# Designing a nanobody against a GAF domain-containing protein

The target is a GAF domain-containing protein from Phyllobacteriaceae.

Target sequence: MQPEKIFAALGAFGTALAQGGAPDAPWTALQTLAQRIVGARLFTVMAIDLDANVASRLYTNMPDVYPVSGTKPISVTPWFEQVVLDKKMFVMNTIAEISQHFFDHELIASLGCGSCVNLPVIVKGRALGTMNMLNSEGYFTPEQLDLVQHLQVPAMAAFLAAGEAATP

Starting nanobody, numbered sequentially rather than by an antibody scheme: EVQLVESGGGVVQPGGSLRLSCAASGFTIYDYLMAWYRQAAGIERELIASIYGEGNANYVDSVKGRFTISRDNSENTMYLQMNSLRAEDTGLYYCARRKIYIGWYIYWGQGTLVTVSS

Predicted starting complex, target first:
């Protein structure tokens, strides 16, 4: 991807965040940016609250078939250790890999997804949650993963700017 | 302005029960992670129960099965039902409002004292 297209996309994201709006407007802006730079069939945001020991899906681009959720207890798994404790991106490029970590892998496959990137959002040394992009098998090549890195700072901004409202 | 007013604390014998209330104003409790914290003497505040959105309540192991967090959205009030109280449950109980995933901007109530003694 040409650098000037990345800069334009980041600029548009900044403009969208500055305008404000509905409590979920930062999530919509982040999804638009992620689609322009990386691409995702399924885009979600998960909150992680380490003090309350819960996780919750706060945003999805497919609300009818992959909705937002209430809170679920955090389980300490290899995924949790890598993403939350070690603060490292998690990458799966086959549905077989996804099935080893996500119990809803059959639903994910039914949406045409077989690859996933979970990007941890870290602020003040704490994992606030993840930005998640899913696509067809093998989509997250090294080239695509390099593009995902441009979303780190935008994701931090969206998490800090997002409104206070819980899911209806 | 944001206000949280706790009530219902008191002195109770081991095995007894208390119901704490947190009346909230200036915001809608449904929109936030609402929580009860407990502070024993000389110890940092500990989150013991929380509730957010349509999700289930969450509890630390030491109170699970004995304490129940609930809320009445029409009265904008959160509750903590405490059963089978033990001496180690003695402390200040705080109602708190926080944004889910942000642990450094917490609105606190004044606290209500619970003393469990024979």
């Amino acid at each position: 991807m040409q650098p000037e297209k990345i800069f334009a996309a980041l600029g548009a994201f900044g403009t969208a965040l500055a305008q404000g709006g509905a409590p979920d407007a930062p999530w919509t802006a982040l999804q638009t940016l992620a689609q322009r730079i990386v691409g995702a069939r399924l885009f979600t945001v998960m909150a992680i609250d380490l003090d309350a020991n819960v996780a919750s899906r706060l945003y999805t681009n497919m609300p009818d078939v992959y909705p937002v959720s209430g809170t679920k207890p955090i389980s300490v798994t290899p995924w949790f250790e890598q993403v939350v404790l070690d603060k490292k991106m998690f990458v799966m490029n086959t549905i077989a890999e996804i099935s080893q970590h996500f119990f809803d892998h059959e639903l994910i496959a039914s949406l045409g997804c077989g690859s996933c990137v979970n990007l941890p959002v870290i602020v003040k040394g704490r994992a606030l949650g993840t930005m998640n992009m899913l696509n067809s098998e093998g989509y997250f090549t090294p080239e695509q993963l390099d593009l995902v890195q441009h979303l780190q700072v935008p994701a931090m901004a969206a998490f800090l700017a997002a409104g206070e409202a819980a899911t209806p | 302005e944001v206000q949280l007013v706790e009530s219902g604390g008191g002195v109770v014998q081991p095995g007894g029960s208390l119901r704490l209330s947190c009346a909230a104003s200036g915001f809608t409790i449904y929109d936030y992670l609402m929580a009860w914290y407990r502070q024993a003497a000389g110890i940092e505040r500990e989150l013991i129960a929380s509730i957010y959105g349509e999700g289930n309540a969450n509890y630390v192991d030491s109170v699970k099965g004995r304490f129940t967090i609930s809320r009445d959205n029409s009265e904008n009030t959160m509750y903590l039902q405490m059963n089978s109280l033990r001496a180690e449950d003695t402390g200040l109980y705080y109602c708190a409002r926080r944004k889910i995933y942000i642990g450094w901007y917490i609105y606190w109530g004044q606290g209500t004292l619970v003393t469990v003694s024979s």

Nothing here is measured; all structures and outcomes are computed predictions.

## 1. Y30K/Y32G

Problem. The starting nanobody is the first template, meaning the best design so far. In its CDR1, Tyr30 has no steady target contact, while Tyr32 rests against target Glu164. Should Y30K/Y32G bind worse than the template?

Solution. Yes, it is predicted to bind far worse. No reliable binding pose emerges. Glycine removes the ring that meets target Glu164 and may loosen the loop, although the two swaps cannot be judged separately.

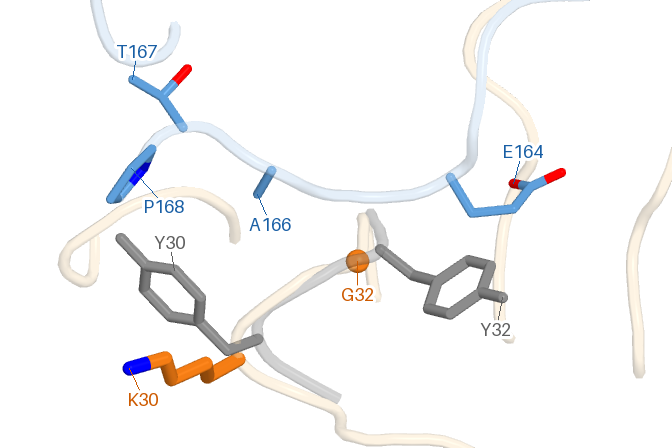
Y32G and Y30K laid onto the template's pose, with old side chains in gray, new ones in orange, and target Glu164, Ala166, Thr167 and Pro168 in blue. The close-ups each come from a single predicted structure, whose polar contacts are dashed; the text counts only contacts that most of the models share.

## 2. Y30I

Problem. Suppose Y30I alone replaces binder Tyr30, which makes no lasting contact with the target. Would that be an upgrade for binding?

Solution. No, the prediction is more of a wash, and the template stays. Ile30 finds no steady partner either, suggesting that this position contributes little to the interface.

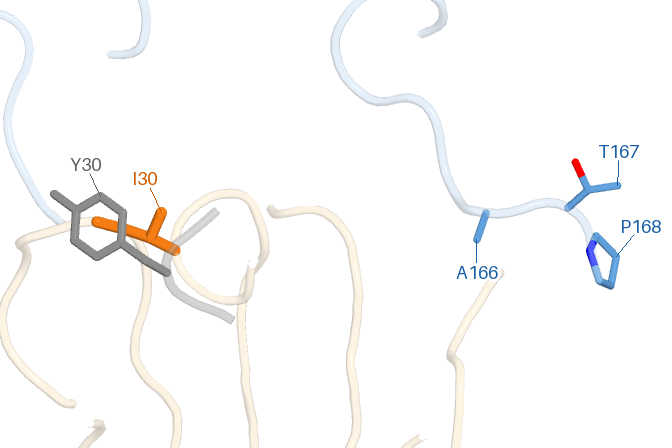
Y30I with target Ala166, Thr167 and Pro168.

## 3. Y30F/Y101W

Problem. In CDR3, binder Tyr101 lies against target Ala47, Leu58, Leu128 and Phe159. It hydrogen-bonds to the backbone of Phe159 and, through its own backbone, to target Asp49. Is Y30F/Y101W, which also changes the idle Tyr30, going to bind worse?

Solution. Yes, the prediction is worse. Trp101 adds contacts with target Trp27, Ala162 and Gly163 but loses the bond to Asp49. Elsewhere, binder Ile100 and Ile102 gain contacts, while Tyr52 and Lys99 each lose one. The larger ring may shift the loop at a cost that extra packing cannot repay, though it is not tested alone.

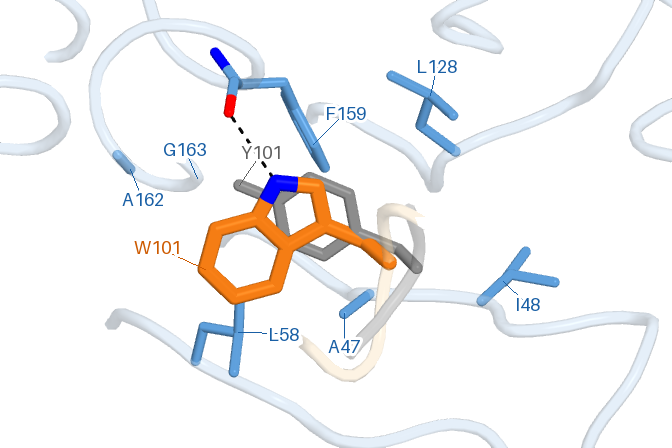
Y101W among target Ala47, Leu58, Leu128, Phe159, Ala162 and Gly163.

## 4. R98K/Y101F/W104F

Problem. Binder Arg98 forms salt bridges with target Asp49 and Asp51. Also in CDR3, Tyr101 covers the patch around target Ala47 and Leu58, and Trp104 meets target Val123, Lys124, Arg126 and Leu128. Should R98K/Y101F/W104F bind worse than the template?

Solution. Yes, far worse in the prediction, with no dependable pose. Lysine keeps the charge but lacks arginine's broad guanidinium group, which may be needed to span both aspartates. With three swaps together, that remains a guess.

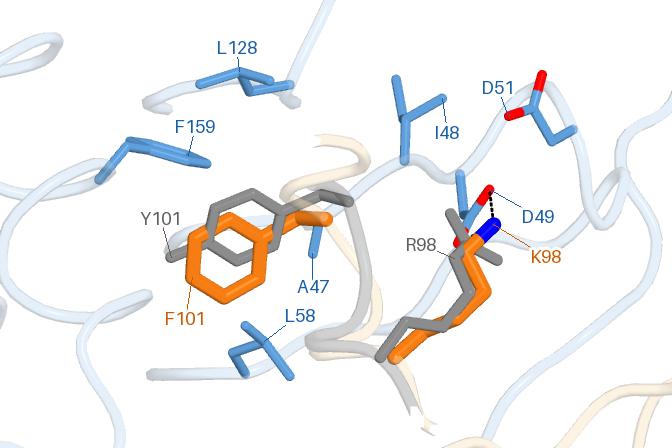
Y101F and R98K with target Ala47, Asp49, Asp51, Leu58 and Phe159.

## 5. Y101N/I102W/W104Q

Problem. Binder Tyr101 and Trp104 both touch target Leu128 and its surroundings, while binder Ile102 only grazes target Leu160. Suppose Y101N/I102W/W104Q is swapped in. Would that be an upgrade?

Solution. No, it is a large predicted downgrade, and the nanobody cannot be placed with confidence. Two aromatic side chains become smaller polar amides, which probably cover these largely nonpolar patches poorly. Added bulk at position 102 could also contribute.

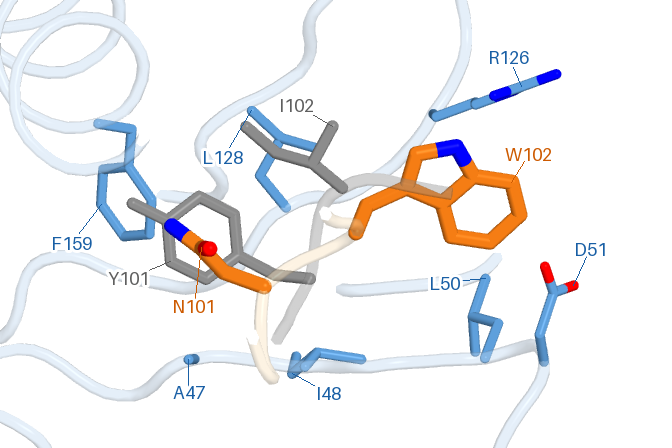
Y101N and I102W with target Ala47, Leu50, Asp51, Arg126 and Leu128.

## 6. I100L/Y101M

Problem. Binder Ile100 and Tyr101 both press against Ala47 and Leu58, on the target's strands. Is I100L/Y101M going to bind worse?

Solution. Yes, it is computed to be far worse, without a trustworthy pose. Both swaps remain hydrophobic, so greasiness alone seems insufficient. Flexible methionine may be a poor substitute for a flat ring, but its effect is not isolated.

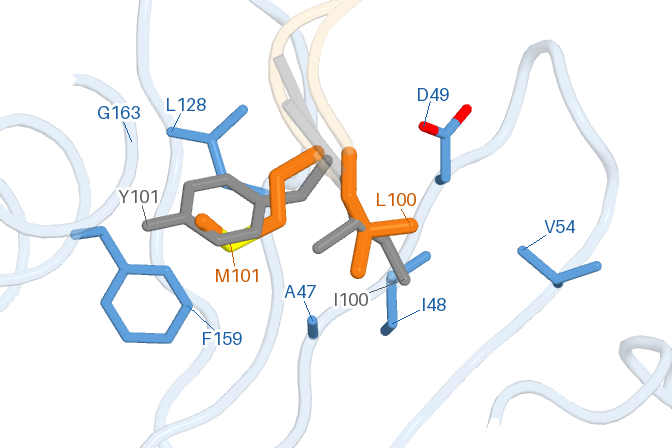
Y101M and I100L with target Ala47, Asp49, Val54, Leu128 and Phe159.

## 7. N58W/K99V

Problem. Binder Asn58, in CDR2, touches target Val54, and Lys99, in CDR3, hydrogen-bonds to the backbone of target Ala162. Should N58W/K99V bind worse than the template?

Solution. Yes, far worse binding is expected. The pose is too uncertain to show new contacts. Valine cannot make lysine's side-chain hydrogen bond, and tryptophan may crowd the CDR2 side of the interface; either could be responsible.

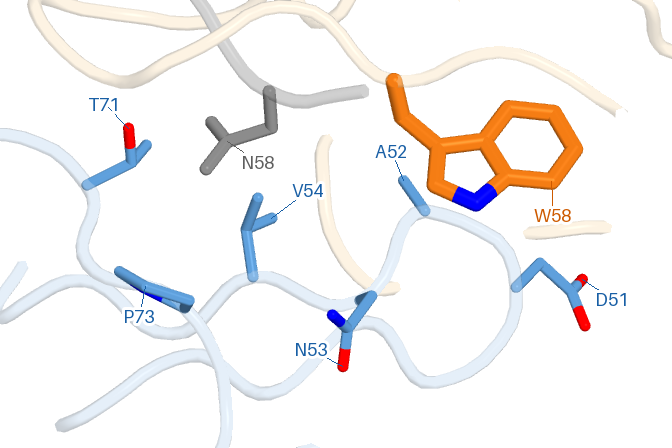
N58W beside target Asp51, Ala52, Asn53 and Val54.

## 8. S50T/G103P

Problem. Binder Ser50, in CDR2, just brushes target Ala52, and Gly103, in CDR3, scarcely reaches target Asp51. Suppose S50T/G103P is swapped in. Would that be an upgrade?

Solution. Yes, it is a predicted upgrade, and this variant becomes the template. Thr50 settles against target Ala52, and Pro103 against target Arg126. Binder Asn58 gains a hydrogen bond to the backbone of target Asp51 and a contact with Ala52, while framework Leu47 shifts from target Ala52 to Asp51. Binder Tyr52 loses target Leu58, and binder Asn56 loses its bond to target Thr71.

Threonine's extra methyl may fill a small gap, and proline may stiffen CDR3 in a useful shape. Neither swap can take the credit alone.

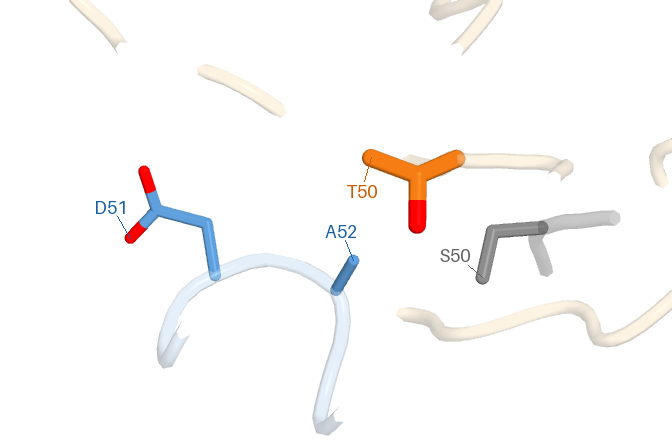
S50T beside target Asp51 and Ala52.

## 9. Y101M/P103E/Y107W

Problem. In the template's CDR3, Tyr101 occupies the patch around target Ala47 and Leu58, Pro103 leans on target Arg126, and Tyr107 has no steady partner. Is Y101M/P103E/Y107W going to bind worse?

Solution. Yes, it is predicted to be far worse, and no clear pose forms. Glutamate could in principle pair with target Arg126, but losing the ring at 101 and proline's rigidity plausibly outweighs any such attraction.

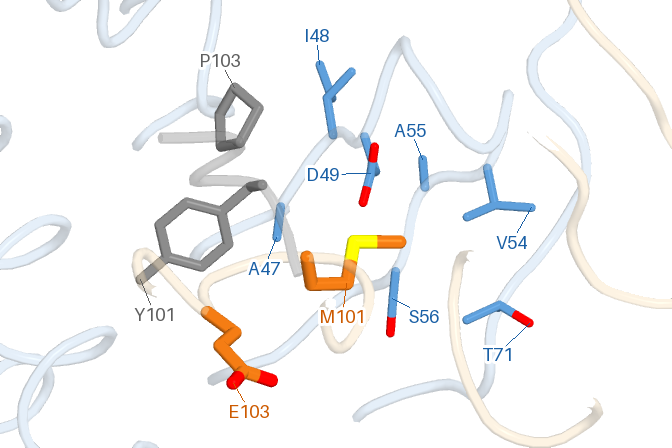
Y101M and P103E with target Ala47, Asp49, Val54 and Ser56.

## 10. L33H

Problem. Binder Leu33, in CDR1, makes only glancing contact with target Asp49 and Ala52. Should L33H bind worse than the template?

Solution. Yes, modelled binding is far worse, with no reliable placement. Such light contacts do not explain so large a loss. Leucine may support the neighboring binder loops in a way that the more polar histidine cannot.

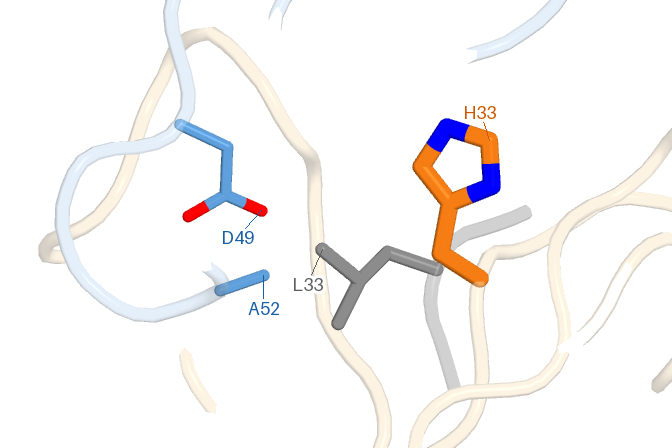
L33H near target Asp49 and Ala52.

## 11. L33W/T50Y/K99Y

Problem. Binder Leu33 skims target Asp49 and Ala52, binder Thr50 sits against that alanine, and binder Lys99 bonds to the backbone of target Ala162. Suppose L33W/T50Y/K99Y is swapped in. Would that be an upgrade?

Solution. No, the computed result is a steep downgrade, with the pose unresolved. Two large rings may overcrowd the space around target Ala52, and the lysine is removed as well. Their shares of the loss are unknown.

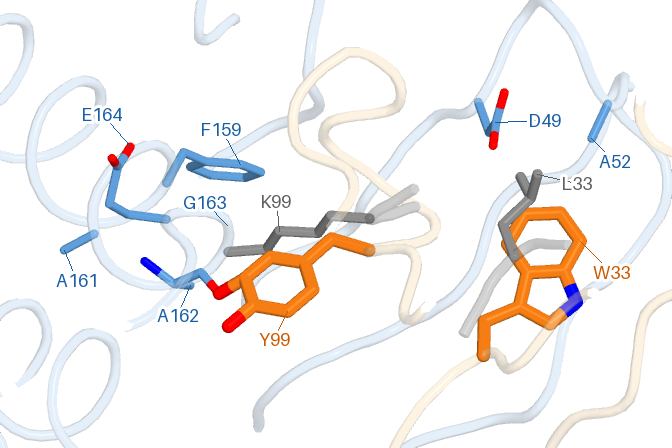
K99Y and L33W with target Asp49, Ala52, Ala162, Gly163 and Glu164.

## 12. Y101R

Problem. Binder Tyr101 contacts the nonpolar target residues Ala47, Leu58, Leu128 and Phe159, and its backbone bonds to the target's acidic Asp49. Is Y101R going to bind worse?

Solution. Yes, far worse by prediction, and no convincing pose remains. This single swap shows that position 101 matters in its own right. Placing a charge on a hydrophobic patch is probably costly, even with an aspartate nearby.

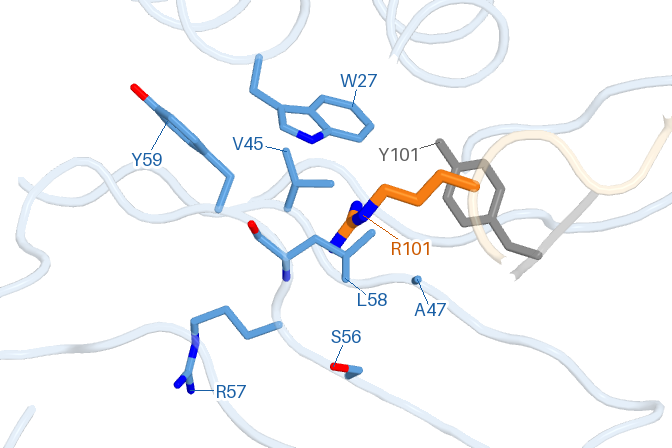
Y101R laid onto the template's pose, with target Trp27, Val45, Ala47, Ser56 and Leu58.

## 13. W104F

Problem. In the current template, binder Trp104 rests on target Val123, Lys124 and Leu128. Should W104F bind worse?

Solution. No, it is predicted to bind far better, and it joins S50T/G103P in the template. Phe104 keeps those partners and adds target Arg126 and Leu160. Binder Tyr101 gains packing with target Ile48 and Asp49 while leaving Leu128, and binder Ile102 reaches target Gly163. Binder Tyr52 loses target Thr71, and binder Lys99 loses its bond to target Ala162.

The smaller ring probably fits better between the target's strand residues and helical Leu160, letting CDR3 resettle. This also suggests that variant 4 suffers from its other swaps, although its template differs.

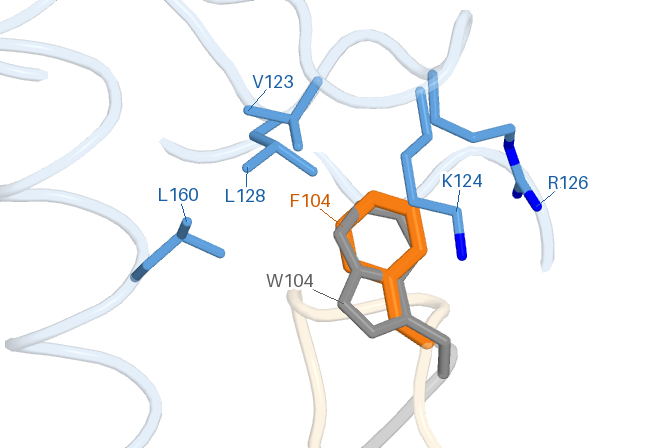
W104F among target Val123, Lys124, Arg126, Leu128 and Leu160.

## 14. R98Y/Y101F/P103A

Problem. Binder Arg98 bridges target Asp49 and Asp51 but sits near the like charge of target Arg126. Binder Tyr101 touches target Ala47, Ile48, Asp49 and Leu58, and binder Pro103 meets target Arg126 and Leu128. Would swapping in R98Y/Y101F/P103A be an upgrade?

Solution. No, a large downgrade is predicted, with no credible pose. Losing the salt bridges likely costs more than relieving the repulsion gains. Variant 4 also replaces Arg98, but both include Y101F, so these two results cannot settle the cause.

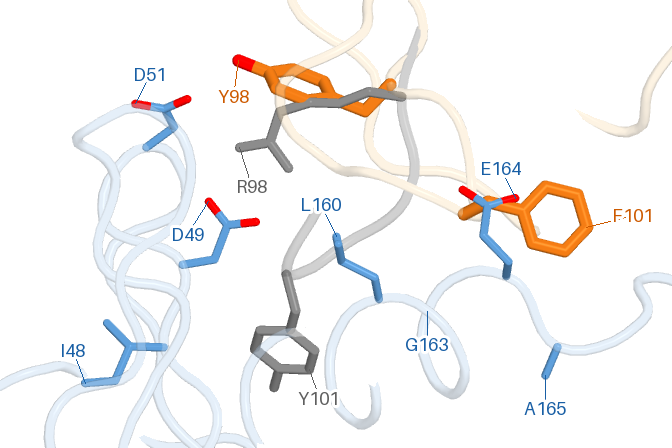
Y101F and R98Y laid onto the template's pose, with target Ile48, Asp49, Asp51, Leu160 and Gly163.

## 15. N58A/Y101W/Y105H

Problem. Binder Asn58 bonds to the backbone of target Asp51 and touches Ala52. In CDR3, Tyr101 holds its backbone bond to target Asp49, and Tyr105 grazes target Glu164. Is N58A/Y101W/Y105H going to bind worse?

Solution. Yes, it is expected to be far worse, and its placement is uncertain. Alanine cannot supply the asparagine's hydrogen bond, and tryptophan may be too large at 101, as variant 3 suggests. None of these swaps is isolated.

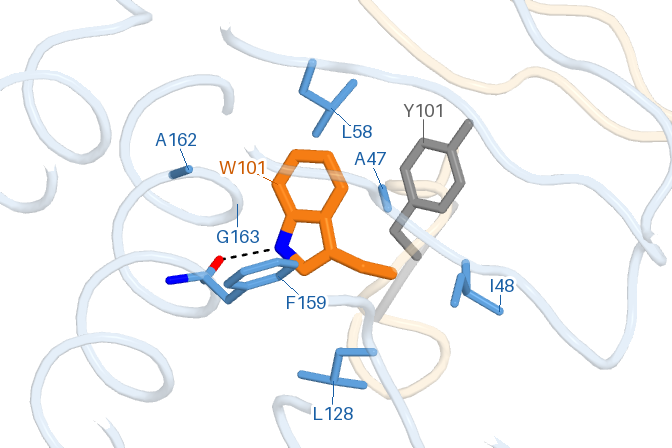
Y101W with target Ala47, Ile48, Leu58, Leu128 and Phe159.

## 16. L33R/K99L/Y105H

Problem. Binder Leu33 lightly touches target Asp49 and Ala52, binder Lys99 now bonds to the backbone of target Gly163, and binder Tyr105 brushes target Glu164. Should L33R/K99L/Y105H bind worse than the template?

Solution. Yes, far worse in the prediction, without a well-defined pose. Arginine might seem suited to target Asp49, yet the result fits the apparent need for leucine seen in variant 10. The other swaps may add to the damage.

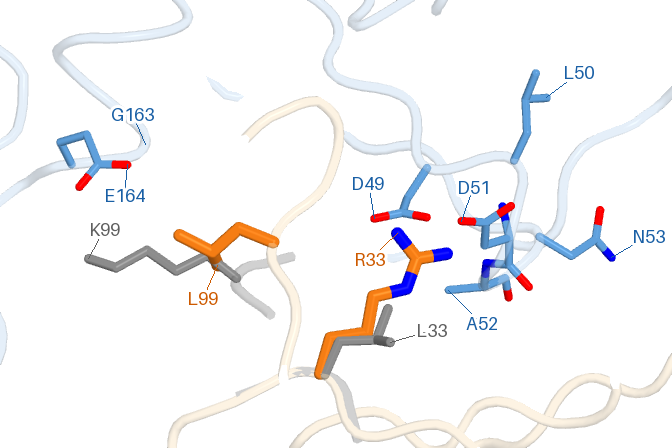
K99L and L33R laid onto the template's pose, with target Asp49, Asp51, Ala52, Gly163 and Glu164.

## 17. Y52T/I100L/Y101F

Problem. Binder Tyr52, in CDR2, now has no steady target contact. Binder Ile100 touches target Asp49, and binder Tyr101 covers target Ala47, Ile48, Asp49 and Leu58. Suppose Y52T/I100L/Y101F is swapped in. Would that be an upgrade?

Solution. Yes, it is a modelled upgrade, and all three swaps enter the template. Phe101 keeps the tyrosine's contacts, including the backbone bond to Asp49, and adds target Val54, Ala55 and Ser56. Leu100 still meets target Asp49, Thr52 grazes target Ala52, and binder Glu54 gains a hydrogen bond to target Thr71.

Without its hydroxyl, the ring may lie closer to the strands, while a smaller residue at 52 may give CDR2 room. The credit cannot be divided, but Y101F and I100L are tolerated here, which points suspicion at the Arg98 swaps in variants 4 and 14 and at methionine in variant 6.

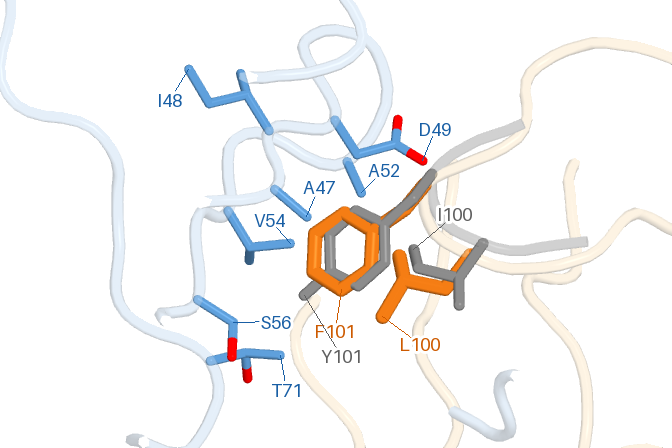
Y101F and I100L with target Ala47, Ile48, Asp49, Val54 and Ser56.

## 18. T50W

Problem. Binder Thr50 now nestles against target Asp51 and hydrogen-bonds to its backbone. Is T50W going to bind worse?

Solution. Yes, it is predicted to be far worse, so the template stays. Trp50 contacts target Ala52, but the threonine's bond is gone. So are the bonds from binder Asn58 to target Asp51 and from binder Glu54 to target Thr71, along with binder Leu33's contact with target Ala52. The bulky ring probably pushes CDR2 away from this target loop.

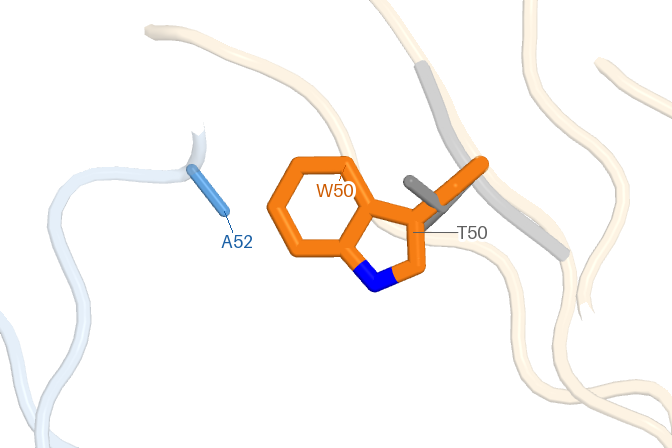
T50W beside target Ala52, with the template laid onto the variant's pose.

## What this target wants from a binder

The best design carries S50T/Y52T/I100L/Y101F/G103P/W104F. It has a confidently modelled interface and is predicted to bind far better than the starting nanobody.

Final sequence: EVQLVESGGGVVQPGGSLRLSCAASGFTIYDYLMAWYRQAAGIERELIATITGEGNANYVDSVKGRFTISRDNSENTMYLQMNSLRAEDTGLYYCARRKLFIPFYIYWGQGTLVTVSS

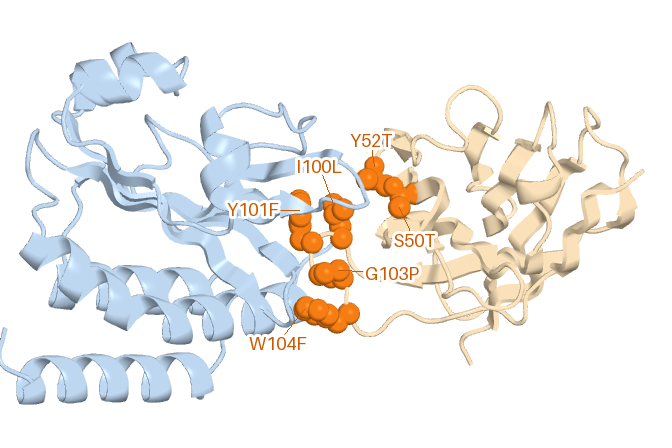
The final complex, with the target in pale blue, the binder in pale orange, and side chains that differ from the start as orange spheres.

The predictions favor two compact aromatic rings in CDR3. Phe101 lies across the target strands bearing Ala47 and Leu58, with its backbone bonded to Asp49. Phe104, the one individually demonstrated gain, fits among target Val123, Lys124, Arg126, Leu128 and Leu160. Nonpolar binder Leu100, Ile102 and Pro103 add packing around them.

At the target's acidic stretch, the predictions favor keeping binder Arg98 paired with Asp49 and Asp51. They also favor small polar side chains, binder Thr50 and Asn58, that bond to the backbone of target Asp51. Binder Leu33 and Leu47 rest against the same loop, and binder Glu54 bonds to target Thr71.

The predictions argue most directly against a bulky ring at binder position 50, histidine at 33 and arginine at 101. Combined swaps also warn, less conclusively, against tryptophan or nonaromatic residues at 101 and against replacing binder Tyr32, Asn58, Arg98 or Lys99. Overall, they favor close fit and preserved polar contacts over added bulk.